# Tuning a minibinder against an XRE-family HTH domain

The target is a DNA-binding transcriptional regulator (XRE-family HTH domain) from Bacillales.

Target sequence: MKDNEKLTFGKLIGRLRRSKQLSQEELAYRSNIHTKTLSDIERDVYYPGVEIFVRIAKKLDISPIELFLLIKEKGILADMEKGTNDDHD

Starting binder: ESAVERLFNSAENLPELIIPLEIILADAEEEDDDENEELDELLEKAKAILEKARRGKKKGISEEERERLRDEAIEIASAIREVLEKNR

A model of the two together, with the target as the first chain:
């Protein structure tokens, strides 16, 4: 897999999860979400709602507000705004 | 400058105020043990700011009103984080 392509929200989450040496199944279990839900998020199928976002961040040992700031500073947030609020729950 | 200040000071629209407020509320409510009156009061104030921002998103607000909401959001979000750090 080439890691030189544009960073997306899903790729960032996957990188953070792998840096903690967690499988998708383990992170999903810790976050109280289905593994398919996490897989879809990491594949950029859709973005999580705030509740799932906060749970994932906490189980990655990252402050949710600091993770959101990182997303904004990396330029990922504009992409997310096109697909949030009214697309998925 | 804190993460809260950087997020809210760089906000260019109401969604950039609304989403961080929602994140802070969700984070704090997950850790709220129902006996923290200081936190409960701060959460109610954050919800009030959020409601104002949501109304402004639907109906429009002036730039001056948006800036007031931003300043209020910074104060309340910072206070919430301080309480959470003291109570960990």
């Amino acid at each position: 897999m080439k890691d030189n392509e544009k960073l997306t929200f899903g790729k960032l989450i996957g990188r953070l999860r792998r840096s903690k040496q967690l499988s998708q199944e383990e992170l999903a279990y810790r976050s109280n979400i289905h593994t398919k839900t996490l897989s879809d998020i990491e594949r950029d199928v859709y973005y999580p709602g705030v509740e799932i976002f906060v749970r994932i961040a906490k189980k990655l040992d990252i402050s949710p507000i600091e993770l959101f700031l990182l997303i904004k500073e990396k330029g990922i947030l504009a992409d997310m705004e096109k697909g949030t609020n009214d697309d998925h729950d | 400058e804190s993460a809260v200040e950087r997020l809210f000071n760089s906000a260019e629209n109401l969604p950039e105020l609304i989403i961080p407020l929602e994140i802070i509320l969700a984070d704090a409510e997950e850790e709220d043990d129902d006996e923290n009156e200081e936190l409960d009061e701060l959460l109610e104030k954050a919800k009030a700011i959020l409601e104002k921002a949501r109304r402004g998103k639907k109906k429009g607000i002036s730039e001056e009103e948006r800036e007031r909401l931003r300043d209020e959001a910074i104060e309340i979000a910072s206070a919430i984080r301080e309480v959470l750090e003291k109570n960990r």

Every structure and change in binding described here is computed by a model, not measured.

## Round 1

What happens when the binder takes A26V in helix 2 and R54K in helix 3?

Computed binding stays level, and the starting design remains the baseline. A26 touches target V54, and the larger valine also reaches target V50 and E51, without evident benefit. Binder position 54 makes no lasting contact with either side chain.

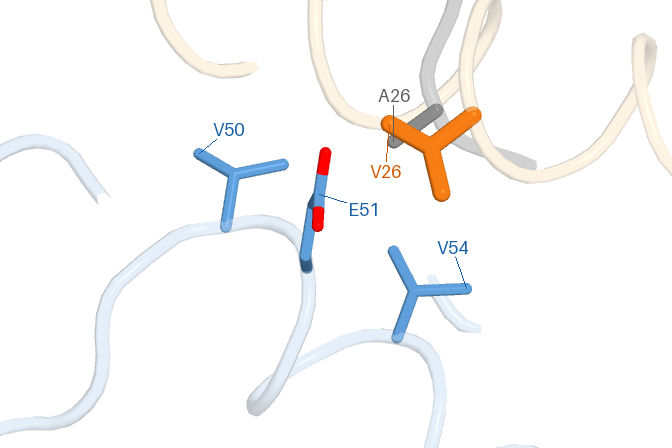
A26V beside target V50, E51 and V54, with the old side chain gray, the new one orange and target residues blue. Only one of the repeated predictions is pictured each time, with dashes for its possible hydrogen bonds; the description keeps to bonds found in a majority of the models.

## Round 2

How does L7T/E22F, in helices 1 and 2, fare?

Computed binding goes down, so the pair is dropped. L7 covers target I65, F68, L69 and K72, with a backbone hydrogen bond to K72. The shorter, more polar threonine keeps only I65 and F68. Position 22 meets target V50 either way. Reduced hydrophobic coverage is a plausible cause, though neither mutation is isolated.

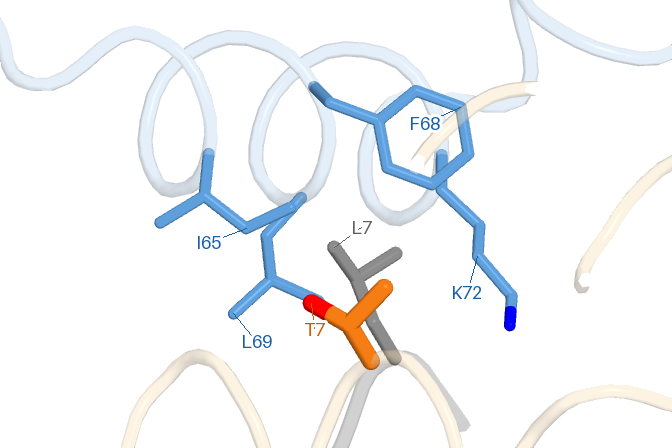
L7T with target I65, F68, L69 and K72.

## Round 3

What follows from A11G/I23M/E30M, which alters a loop and helix 2?

Computed binding goes down sharply, and the baseline stays. No reliable complex is predicted, leaving only the old contacts as clues. I23 sits among the target's hydrophobic V50, F53, P64, I65 and F68, E30 forms a salt bridge with target K58, and A11 grazes target K72. Any of the mutations could contribute.

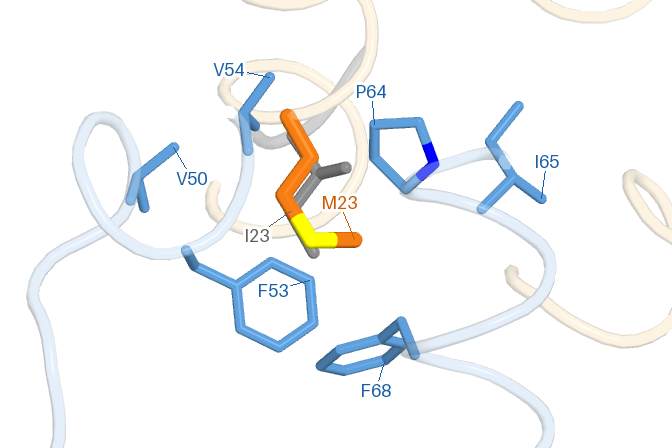
I23M amid target V50, F53, V54, P64, I65 and F68.

## Round 4

What does I23F/E30Q do in helix 2?

It sends computed binding far down and is discarded. F23 retains target V50, F53 and F68 but loses P64 and I65, while neutral Q30 gives up the salt bridge to target K58. Binder R6 and R81 also lose packing, suggesting that the bulky ring keeps the binder from seating closely.

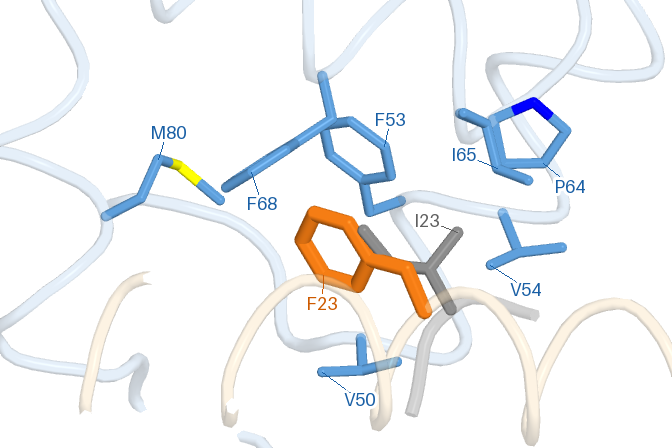
I23F with target V50, F53, V54, P64, I65, F68 and M80.

## Round 5

How does the binder respond to S10A/I23V, in helices 1 and 2?

Computed binding goes down steeply, and the baseline is unchanged. Alanine lacks the hydroxyl through which S10 hydrogen-bonds to target K72, and valine shortens the side chain facing the hydrophobic patch. This variant cannot be placed reliably on the target, so contacts cannot show which change matters.

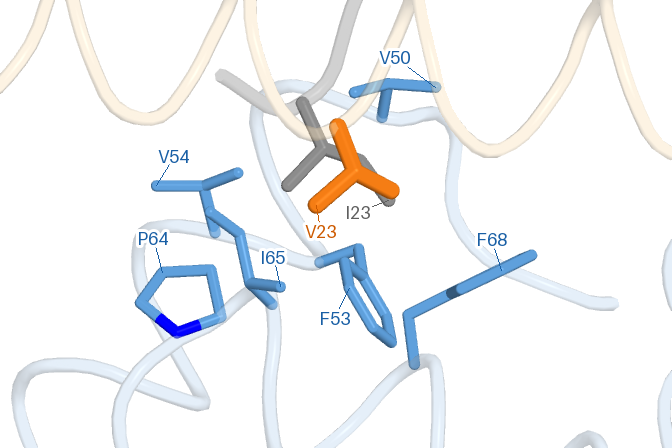
I23V facing target V50, F53, V54, P64, I65 and F68.

## Round 6

What comes of combining I23V/E30Q in helix 2?

Computed binding goes up, and this becomes the baseline. V23 holds target F53, P64 and I65 while releasing V50 and F68. Q30 exchanges the salt bridge to target K58 for packing against V54 and hydrogen bonds to the side chain and backbone of target E51. Its amide can donate hydrogen bonds, which a carboxylate cannot.

Each mutation has already appeared in a large loss, so suspicion shifts toward their earlier partners, S10A and I23F.

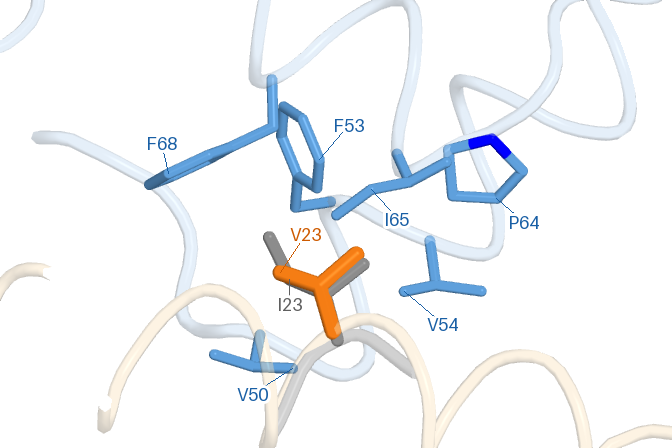
I23V against target V50, F53, V54, P64, I65 and F68.

## Round 7

Where does S10A/D27Y, in helices 1 and 2, take the design?

Computed binding goes down by a wide margin, and neither mutation is kept. Y27 lies against target K58, P64 and I65, but loses aspartate's salt bridge and backbone hydrogen bond to K58. Target K72 loses its hydrogen bond with binder S10 and its salt bridge with binder E16. Depriving these lysines of polar partners probably outweighs the added packing.

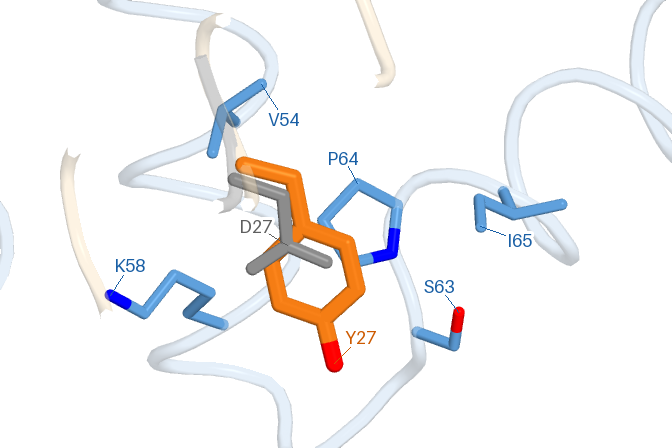
D27Y near target V54, K58, S63, P64 and I65.

## Round 8

What is the effect of E16G/Q30M, both in helix 2?

Computed binding goes down, leaving the baseline in place. Glycine removes the salt bridge to target K72 and may loosen the helix. M30 spreads across target E51, V54, R55 and K58 but lacks glutamine's hydrogen bonds to E51. Either polar loss could explain the decline.

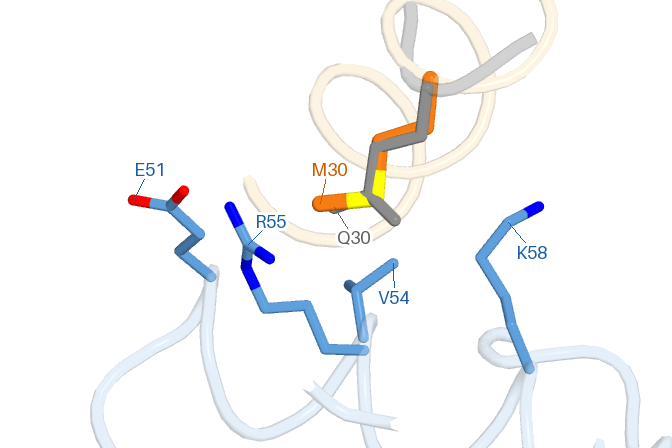
Q30M alongside target E51, V54, R55 and K58.

## Round 9

How do the neighboring helix 2 mutations I19M/P20A perform?

Computed binding goes up, and both join the baseline. The long, flexible M19 keeps target F68 and reaches L77. A20 only brushes F68, where proline packed, but alanine generally suits a helix better.

Elsewhere, binder R6 and E12 gain salt bridges to target E66 and K72 respectively, so some benefit may be indirect. Binder S10 loses its hydrogen bond to K72, which suggests that bond is dispensable here.

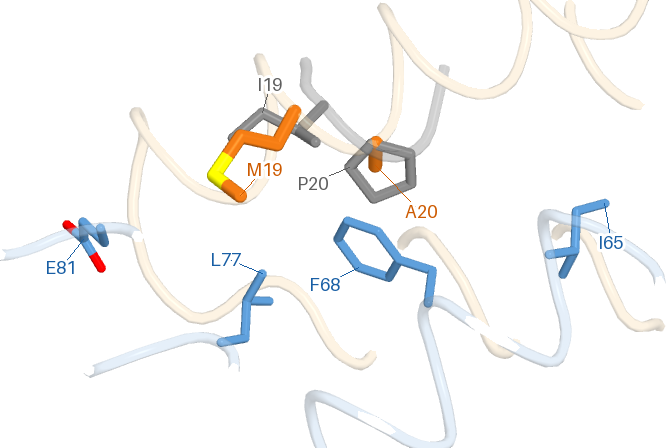
I19M/P20A with target I65, F68, L77 and E81.

## Round 10

What does L7S/E16Q, in helices 1 and 2, bring?

Computed binding goes down heavily, and the pair is set aside. S7 still touches target I65 and F68 but offers them little nonpolar surface. Q16 hydrogen-bonds to target K72 and E81 in place of the K72 salt bridge, and the bridges gained in round 9 disappear. Poorer burial and weaker charge pairing may both contribute.

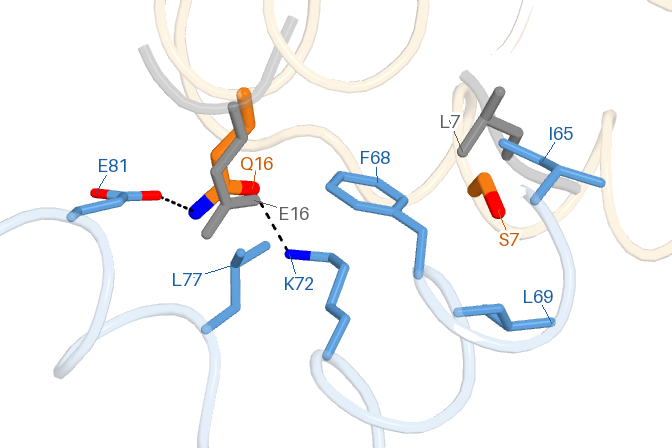
L7S/E16Q with target I65, F68, L69, K72, L77 and E81.

## Round 11

How does E12I/A20L, in the first loop and helix 2, compare with the baseline?

Computed binding goes down, so the baseline stands. I12 cannot form glutamate's salt bridge with target K72. L20 rests against target F68, but binder V23 loses F68, and binder L7 and A26 also shed packing contacts. The missing charge may be responsible, or the larger leucine may shift the fit.

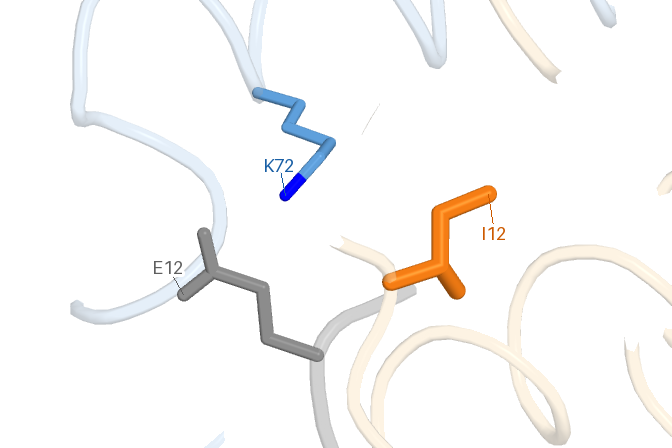
E12I next to target K72.

## Round 12

What happens with P15E/E16P/A26S along helix 2?

Computed binding goes far down, and all are rejected. E15 scarcely meets target E81, where proline packed, and brings a like charge. P16 loses target K72 and L77, while S26 keeps target V54 but loses V50. Binder R6 and E12 lose their salt bridges too. Leaving K72 without acidic partners is one likely cost among several.

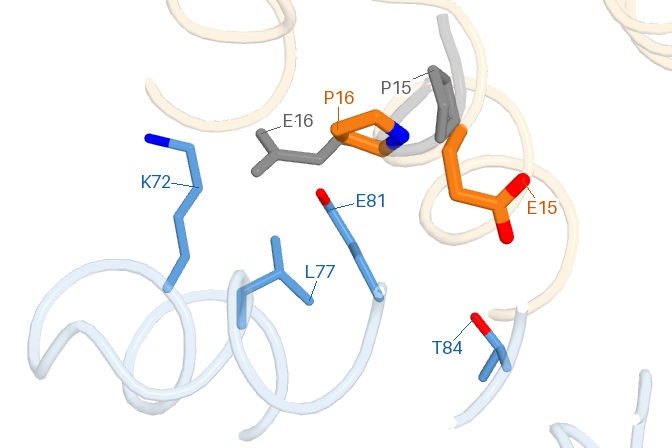
P15E/E16P near target K72, L77, E81 and T84.

## Round 13

What results from E12H/E29D, in the first loop and helix 2?

Computed binding goes down, and neither is carried forward. Histidine, usually uncharged, loses the packing and salt bridge with target K72, although binder S10 regains its hydrogen bond there. Position 29 has no persistent contact before or after, making position 12 the likelier cause.

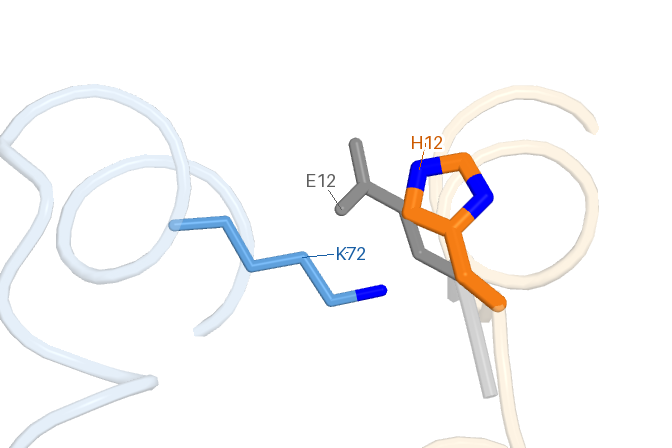
E12H beside target K72.

## Round 14

How does E12K/E16Q, in the same loop and helix, turn out?

It takes computed binding down, and the baseline holds. K12 places a positive charge near target K72. Q16 touches target L77 and E81 but no longer pairs with K72. Together with the preceding rounds, this suggests that the lysine favors acidic neighbors.

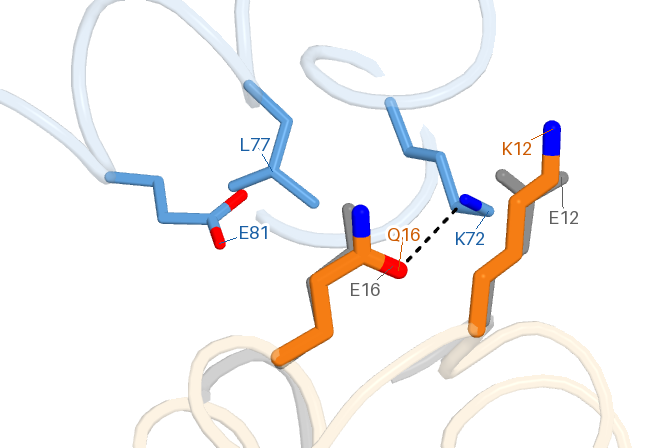
E12K/E16Q with target K72, L77 and E81.

## Round 15

What does L7M/E12D/E22R do across helix 1, the loop and helix 2?

Computed binding goes up, making this the baseline. The direct partners change little: M7 covers target I65 and F68, D12 preserves the salt bridge to target K72, and R22 still touches target V50. Binder M19 now reaches target F53, and binder E16 no longer sits close to the like charge of target E81. These adjustments may help, but no single mutation can be credited.

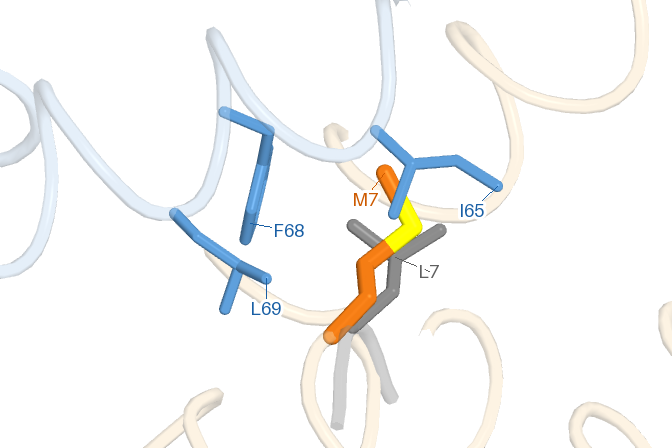
L7M against target I65, F68 and L69.

## Round 16

What is the outcome of V23P/E31K/K57G, in helices 2 and 3?

Computed binding goes down drastically, and the set is discarded. With no dependable complex predicted, any explanation is tentative. Proline may distort helix 2 just where V23 meets target V50, F53 and P64, and K31 reverses a charge that paired with target K58. Binder K57 has no stable contact to lose.

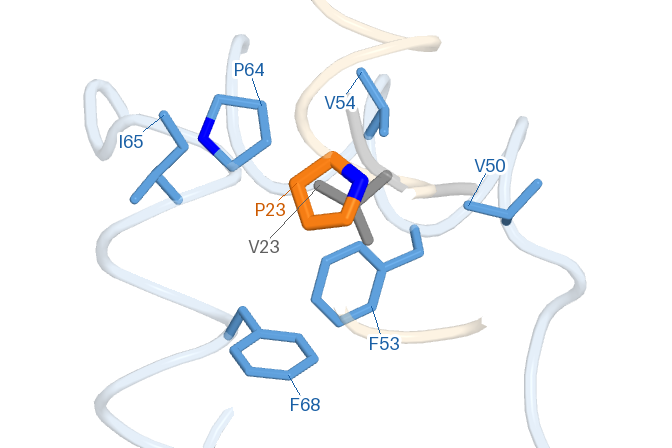
V23P, overlaid on the earlier design's pose, with target V50, F53, V54, P64, I65 and F68.

## Round 17

How does E35G/R81D, in a loop and helix 4, affect the design?

Computed binding is essentially unchanged, and the baseline is retained. Position 35 makes no sustained contact in either form. Binder R81 by now only skims target I65, so losing that touch with aspartate appears to cost little.

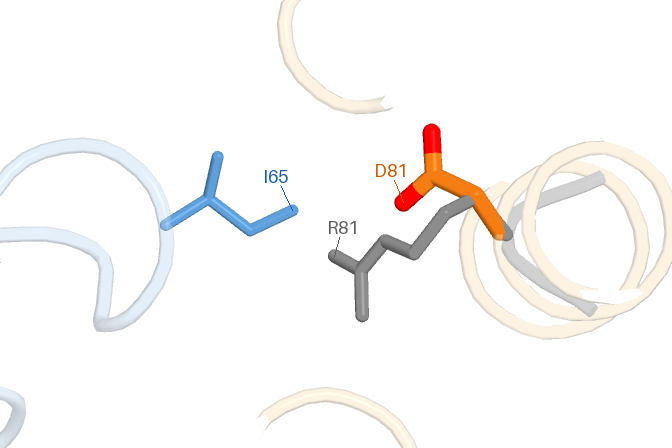
Binder R81D near target I65.

## Round 18

What follows from M7L/D27Y, in helices 1 and 2?

Computed binding goes down sharply, so both are dropped. Leucine keeps target I65 and F68. Y27 retains target P64 but loses the salt bridge and backbone hydrogen bond to K58, and binder M19 leaves target F53. D27Y also accompanies the large loss in round 7, making it the stronger suspect, though it is never tested alone.

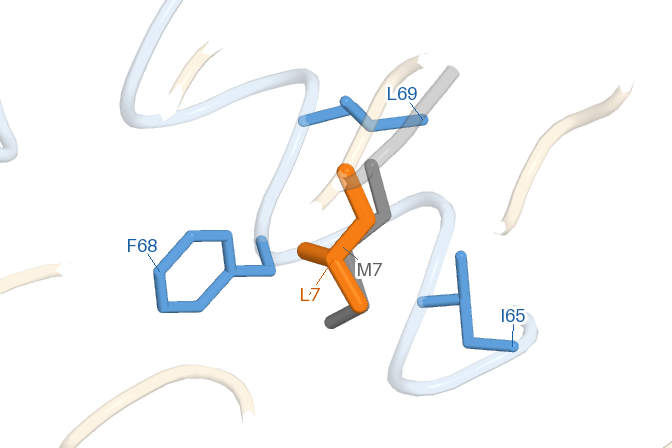
M7L with target I65, F68 and L69.

## Round 19

What comes of R6M/E29L, in helices 1 and 2?

Computed binding holds about steady, and the baseline stays. M6 keeps target L69 but loses the salt bridge to E66, while L29 removes a negative charge near target E51. These effects may cancel, or both may be small.

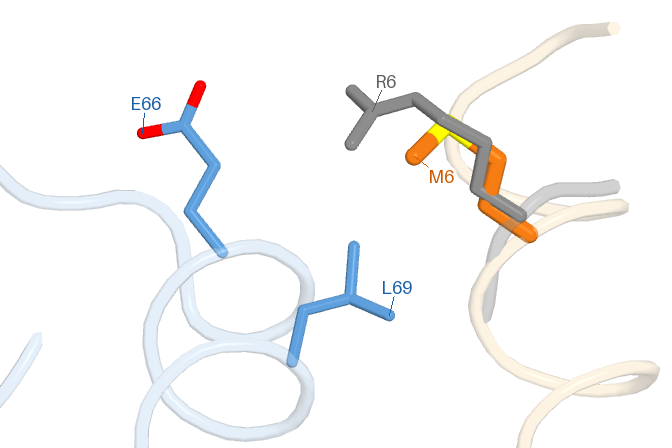
R6M beside target E66 and L69.

## What the target wants

The best design comes from round 15 and carries L7M/E12D/I19M/P20A/E22R/I23V/E30Q. Its computed binding is far above that of the starting binder, and its interface is predicted with confidence.

Final binder: ESAVERMFNSADNLPELIMALRVILADAEQEDDDENEELDELLEKAKAILEKARRGKKKGISEEERERLRDEAIEIASAIREVLEKNR

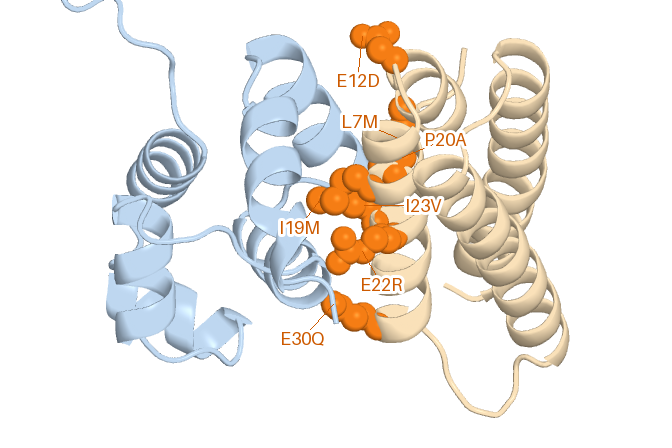
The final complex, with the target pale blue, the binder pale orange and side chains that differ from the start as orange spheres.

The predictions favor moderately sized hydrophobic side chains over the target patch formed by V50, F53, P64, I65 and F68. Binder M7, M19, A20, V23 and I24 cover it, with A26 extending toward target V54. Position 23 accommodates valine or isoleucine, and position 7 methionine or leucine.

Around that patch, the predictions favor matched polar partners: acids at binder positions 12 and 16 for target K72, binder D27 and E31 for target K58, and a hydrogen-bond donor such as glutamine at position 30 for target E51. Binder positions 6, 29, 35, 54 and 81 appear more tolerant.

Because mutations always come in groups, lessons about single positions remain inferences. With that caution, the predictions argue against small polar residues at 7, phenylalanine, methionine or proline at 23, tyrosine at 27, and removing or reversing the negative charges at 12, 16 and 31.